# Reading a Helical Interface: Binder Design Against a HicB-like Antitoxin

The target is a HicB-like antitoxin domain from Chloroflexota; antitoxins of this family neutralize a partner toxin. The site poses a mixed chemical problem. One part is a helix whose surface sets small and greasy side chains beside acidic ones. Another is a strand with polar side chains and exposed backbone. A binder has to bury oil, answer negative charge and satisfy hydrogen-bonding groups, all within one small footprint.

Target sequence: MDFAKILQSKLEADGSMRHILLYTDEDGAWCASVPSLPGCHSQGATREETLVNIKEAIALYVEALKEDGVPVPDEPEIMVLEQV

Starting binder sequence: SEEKKRRFESLVEAILKLMVEFIRWNIRRVRRREEGEETEEVEEEEEKELEEIKKKLENIKNIVKKMDDEDGKELLEMVEKAENYIKIMMKAN

Modelled complex:
């Protein structure tokens, strides 16, 4: 049984589309972070693995917020990456 | 069997509960650092709490290793994925 499928069946999925930052680190590992969910990160050997992992991380993060009685942050429709 | 299925699902739930407990812990830790509220005493308590979570996960790992069947193999993969997730989250934060 796929771990991702188990997570999806046991944890209520976030209904919102989430923006993610997807990038490689200095060692070439793929990394992801979710700007609207502070501290929500993942890694993988491939881009596709990292996308699977960040979806799982989001599901766990949302469940953690619910257990603390904290509202899940809204996701803006548009995010812009700027150099400052 | 139904008893085997219940055992499998119970262990999955235990692993997921520990992962949720870890994420709740890390959300509080990240928030404290963003707000400049960490002290040596807070960091020491955070380390103790994390070690308790890791110990509970290790206990589950030992249980599933003894299950010498396909369910045990699948559960072990889940525990190892959970351990790696903790490692990644601590590295990133």

The binder was a 93-residue helical miniprotein that used helix 1 and helix 3 to make contact. All structures and outcomes here were computed, not measured: each verdict on binding is a prediction resting on a score for the modeled interface.

## The acidic helix face and the neighboring strand

The first candidate carried R24->K, in helix 1 of the binder. With R24->K in place, predicted binding fell. R24 had packed on target A64, E67 and D68 and formed salt bridges with both acids. K24 kept all of that, and the only listed loss was a contact between binder L16 and target K10. The contacts do not account for the drop. The starting design remained the current lead.

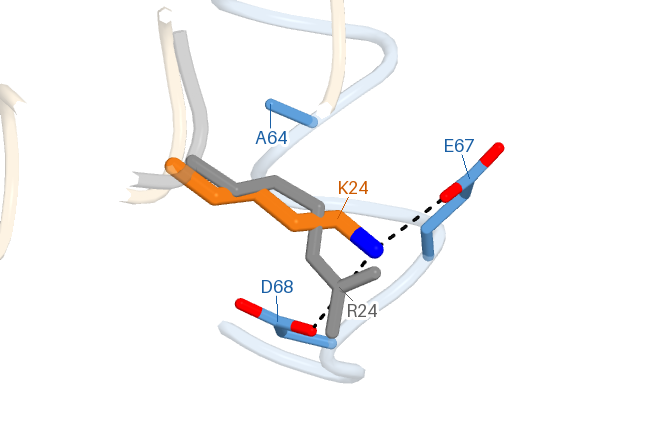
R24->K in close-up, with the old side chain gray, the new one orange, and target residues A64, E67 and D68 blue. In every panel, a dashed line is a polar contact in that particular model; the discussion ignores those that don't recur across predictions.

The next candidate carried M89->Y, near the end of helix 3. The short version for M89->Y: likely worse binding. M89 had packed on target C40 and H41, where a flexible, greasy side chain fits easily. The model gave no reliable placement for Y89, so its contacts cannot be read. The larger, more rigid ring may have been hard to fit. The lead was unchanged.

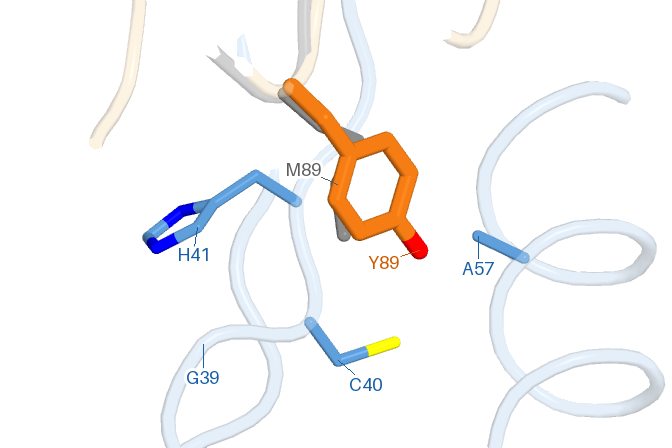
M89->Y in close-up, with target residues G39, C40, H41 and A57.

K81->R came next, also in helix 3. Introducing K81->R into the binder lowered its predicted affinity for the target by a large margin. K81 had packed on target F3, hydrogen-bonded to N53 and paired its charge with E56. Arginine keeps the positive charge, yet R81 could not be placed with confidence. Its bulkier head group may not have suited this spot, so charge alone was apparently not enough. The starting design still led.

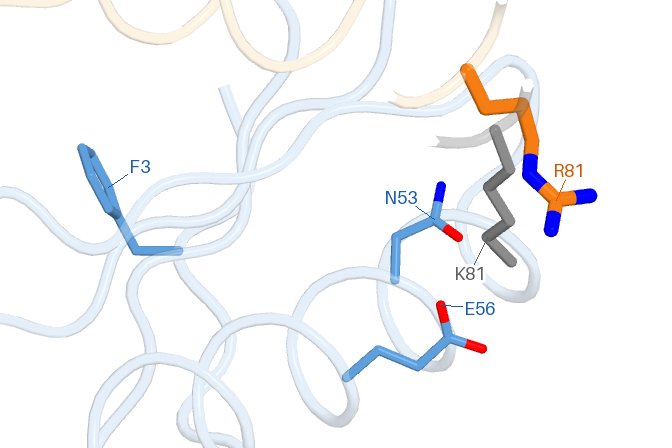
K81->R in close-up, with target residues F3, N53 and E56.

Position 24 returned with R24->Y. Flagging R24->Y: probably far looser than the current lead. Tyrosine has no positive charge to offer E67 and D68, which likely explains much of the loss. The model was unsure where Y24 sat, so any replacement contacts are unknown. The lead stayed put.

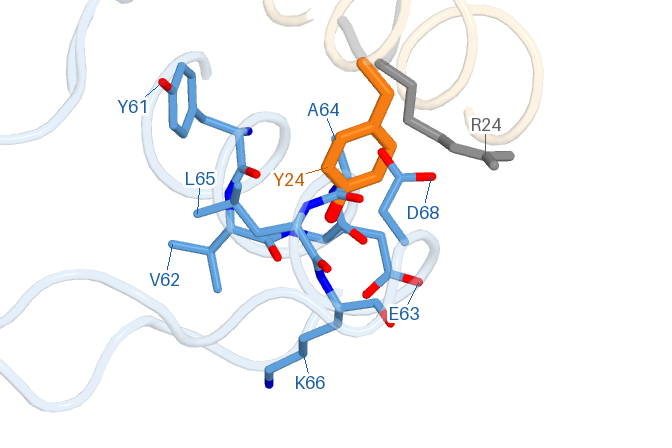
R24->Y in close-up, the variant laid onto the earlier design's pose, with target residues Y61, V62, E63, A64, L65, K66 and D68.

## Where helix 3 passes from helix to strand

The next candidate carried Y85->E. With Y85->E in place, predicted binding fell sharply. Y85 had packed on target A57 and L60, two nonpolar residues. Glutamate brings a negative charge to that greasy surface, a plausible cause of the loss, though E85 had no dependable position in the model. The starting design was kept.

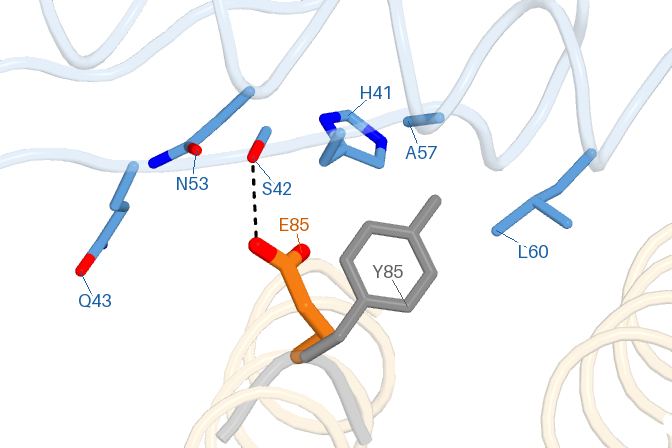
Y85->E in close-up, with target residues H41, S42, Q43, N53, A57 and L60.

A92->H followed, close to the binder's C-terminus. The short version for A92->H: likely better binding. A92 had offered only a small methyl group to target H41. H92 packed on C31 and H41 and hydrogen-bonded to Q43. Elsewhere, binder N26 gained a hydrogen bond to the backbone of target G39, K91 gained one to Q43, and N93 now packed on G39. A larger side chain that is both aromatic and polar probably suited this strand surface better. This substitution was carried forward, making the A92->H design the current lead.

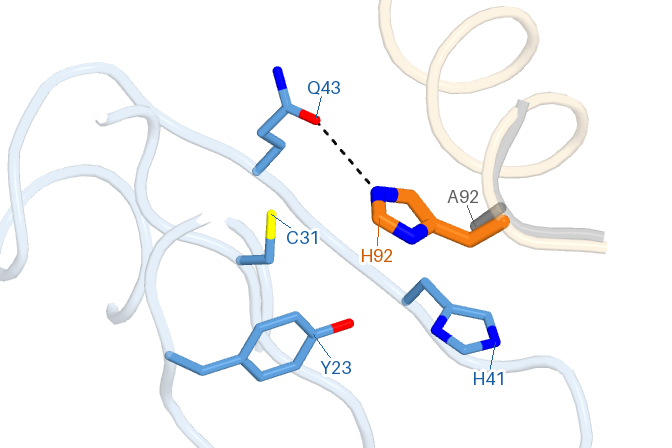
A92->H in close-up, with target residues Y23, C31, H41 and Q43.

Position 85 was then revisited with Y85->Q. Introducing Y85->Q into the binder raised its predicted affinity for the target. In the lead, Y85 had packed on A57 alone. Q85 gave up that contact and instead hydrogen-bonded to the backbone of H41 and to S42. An uncharged polar side chain probably matches these groups well. The new lead therefore carried both H92 and Q85.

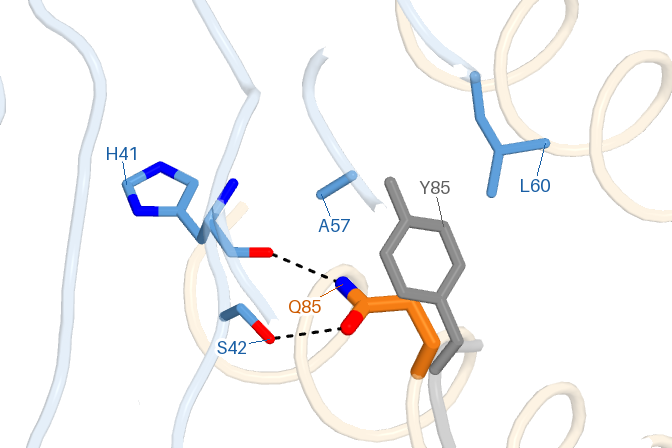
Y85->Q in close-up, with target residues H41, S42, A57 and L60.

## The P38–G39 loop and the rim of the site

V30->H lay toward the end of helix 1. Flagging V30->H: probably looser than the current lead. V30 had packed on target P38 and G39, while H30 kept only P38. Contacts from N26 to G39, M78 to I6 and K81 to F3 also disappeared. A polar ring was perhaps a poorer match than compact, greasy valine for this loop. The lead held.

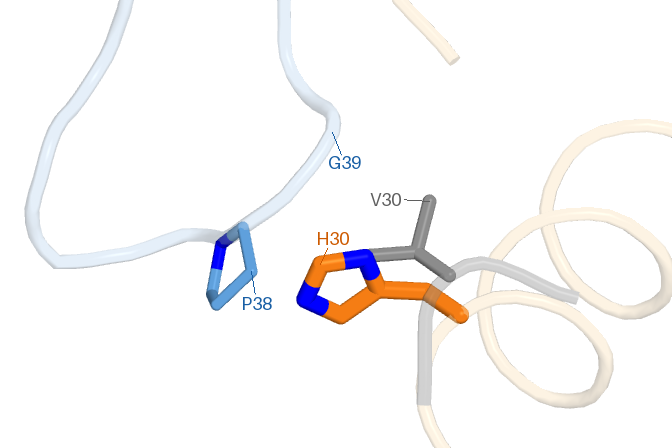
V30->H in close-up, with target residues P38 and G39.

R24->K was then tried again, this time on the improved lead. With R24->K in place, predicted binding stayed level. K24 again packed on A64, E67 and D68 and bridged both acids; only V20's contact with E67 was lost. Since lysine preserves the positive charge, little change is reasonable here, but the contacts do not show why the same swap looked worse in the starting design. R24 was retained.

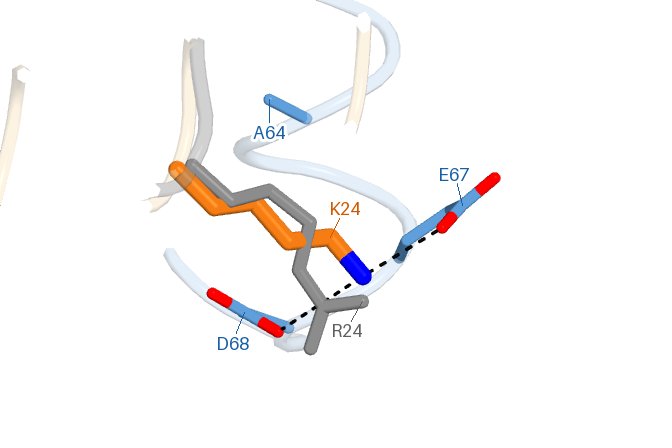
R24->K in the later lead, in close-up, with target residues A64, E67 and D68.

E74->K sat at the start of the helix 3 contact surface. The short version for E74->K: likely no change. E74 had made only glancing contact with target M1, D2 and I6, and K74 made no lasting contact at all. Several contacts from L16, N26 and M78 also vanished, without a visible penalty. Reversing the charge probably mattered little because this side chain was doing so little. E74 stayed.

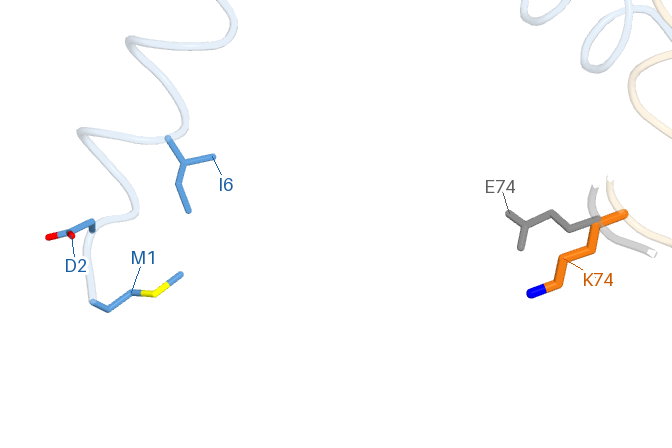
E74->K in close-up, with target residues M1, D2 and I6.

I88->T moved attention back to the strand. Introducing I88->T into the binder lowered its predicted affinity for the target. I88 had packed on S42 and Q43. T88 touched both, added H41 and even hydrogen-bonded to Q43. However, hydrogen bonds from N26 to G39, H92 to Q43 and N93 to H41 were lost. Threonine's smaller greasy surface may also have cost something. I88 remained in the lead.

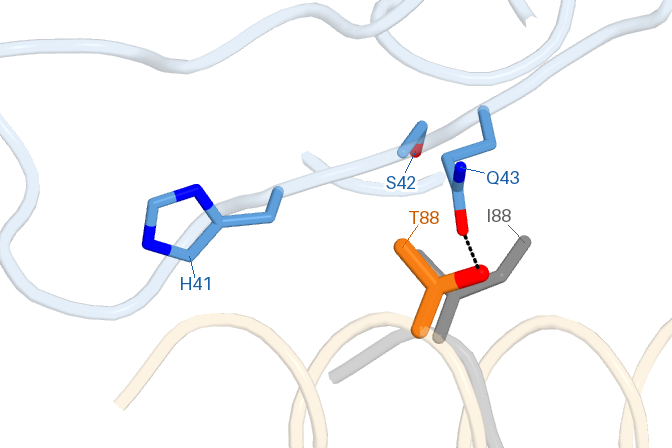
I88->T in close-up, with target residues H41, S42 and Q43.

Next came Q85->N. Flagging Q85->N: probably far looser than the current lead. Asparagine has the same amide group on a shorter side chain, and N85 held neither the H41 backbone nor S42. Insufficient reach is the likely reason. Contacts from L16 to L7 and K10, and from M78 to I6, were lost too. Q85 was kept.

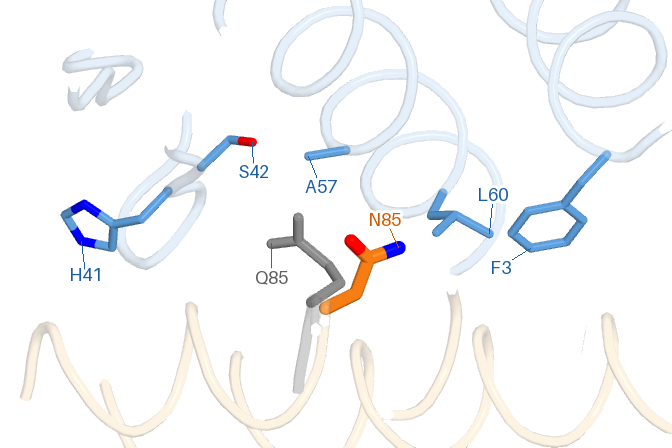
Q85->N in close-up, with target residues F3, H41, S42, A57 and L60.

## The nonpolar patch around L60

I23->F was placed in the middle of helix 1. With I23->F in place, predicted binding rose. I23 had packed on target L60, Y61 and A64. F23 kept L60 and Y61 and exchanged A64 for A57, while binder M89 gained a contact with H41. A large aromatic side chain probably covers this patch better. The substitution was carried forward, so the lead now combined H92, Q85 and F23.

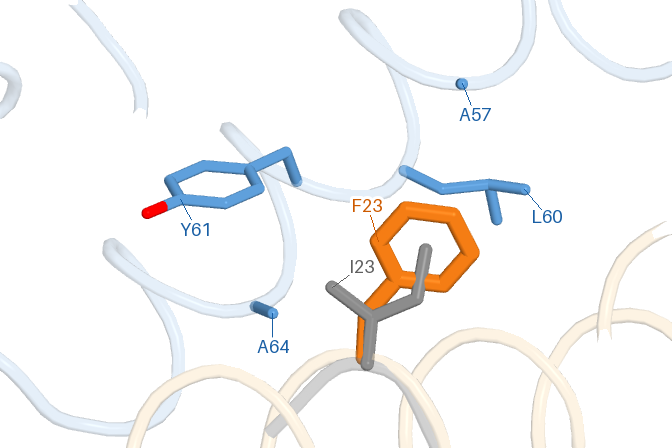
I23->F in close-up, with target residues A57, L60, Y61 and A64.

The same position was then given a charge, with F23->R. The short version for F23->R: likely much worse binding. R23 had no trustworthy placement, but a positive charge facing A57, L60 and Y61 is a poor match for a nonpolar surface. F23 stayed.

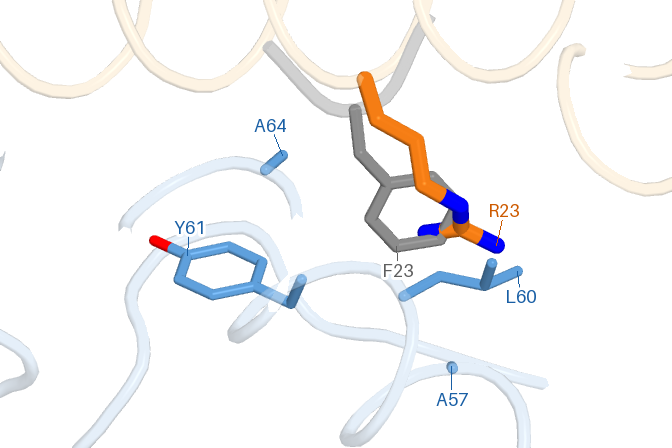
F23->R in close-up, with target residues A57, L60, Y61 and A64.

E74->W returned to the rim. Introducing E74->W into the binder kept its predicted affinity for the target about level. E74 had only brushed M1, whereas W74 packed on M1 and I6 and hydrogen-bonded to the backbone of M1. The contacts do not explain why these additions brought no gain. The lead was unchanged.

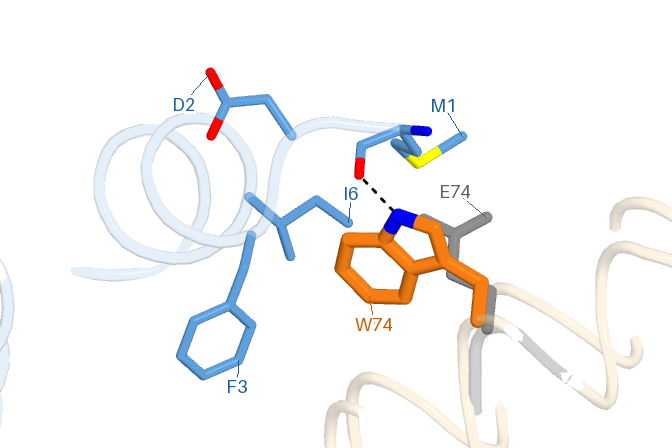
E74->W in close-up, with target residues M1, D2, F3 and I6.

F23->T put a small, partly polar side chain on the patch. Flagging F23->T: probably looser than the current lead. T23 packed on L60, Y61 and A64 but lost A57, and a new contact between binder F8 and target M1 did not compensate. Reduced nonpolar bulk is a likely reason. F23 was kept.

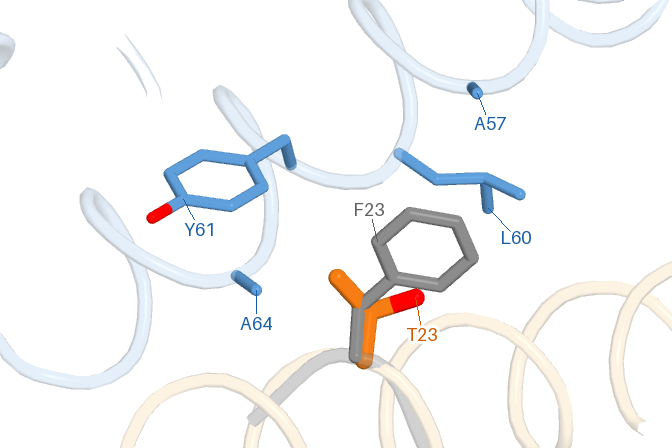
F23->T in close-up, with target residues A57, L60, Y61 and A64.

F23->L kept the position greasy but removed the ring. With F23->L in place, predicted binding fell a long way. L23 held L60 and Y61 but not A57. Contacts from N26 and N93 to G39, and from M89 to H41, were lost, despite a new salt bridge from R28 to D68 and an added I88 contact with H41. The missing aromatic ring may matter, but the contacts do not explain why leucine fared worse than threonine. The lead survived.

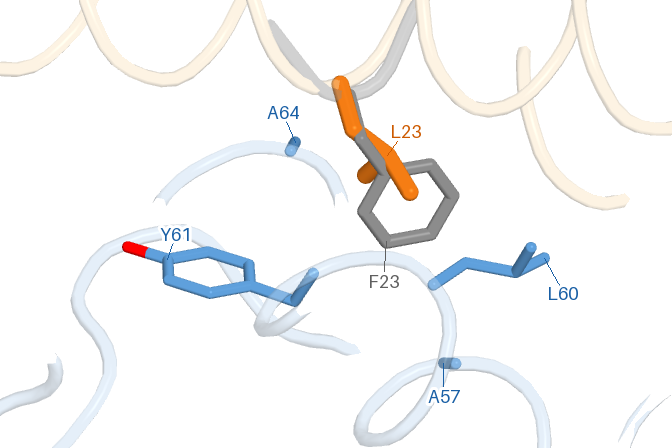
F23->L in close-up, with target residues A57, L60, Y61 and A64.

## The finished interface

The overall best was the design carrying A92->H, Y85->Q and I23->F, predicted to be far better than the starting design.

Final binder sequence: SEEKKRRFESLVEAILKLMVEFFRWNIRRVRRREEGEETEEVEEEEEKELEEIKKKLENIKNIVKKMDDEDGKELLEMVEKAENQIKIMMKHN

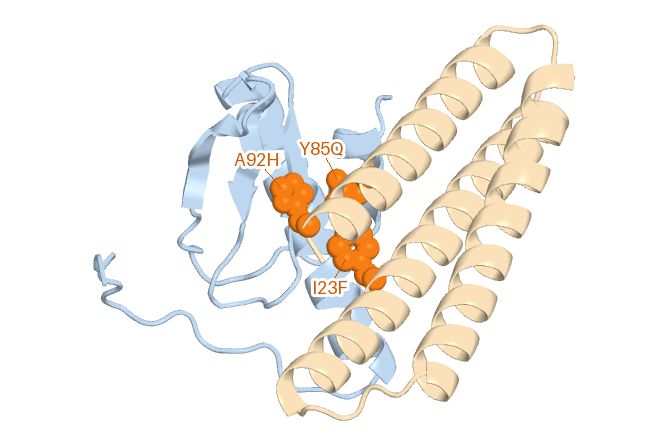
The whole final complex, with the target pale blue, the binder pale orange, and the side chains that differ from the start shown as orange spheres.

## What this target wants from a binder

On the nonpolar patch of A57, L60 and Y61, the predictions favored a large aromatic side chain at binder position 23. Phenylalanine outranked isoleucine, threonine, leucine and arginine, so both lost bulk and added charge are best avoided there.

Beside the acids E67 and D68, position 24 needs a positive charge. Arginine is the safer choice; lysine looked worse in one background and equal in another, and tyrosine did badly. At position 81, near E56, lysine was favored over arginine, so the two are not freely interchangeable.

Along the strand, position 85 favored a neutral amide with enough reach for H41 and S42. Glutamine succeeded where the shorter asparagine and the charged glutamate did not. Position 92 favored histidine over alanine. Nearby, greasy side chains were preferred: isoleucine over threonine at 88, and methionine over tyrosine at 89. Valine at 30 likewise suited the P38–G39 loop better than histidine.

Position 74 tolerated glutamate, lysine and tryptophan alike, so it offers freedom but little expected gain. The broader lesson is to match each part of the surface on its own terms, and not to trust a longer list of contacts as proof of tighter binding.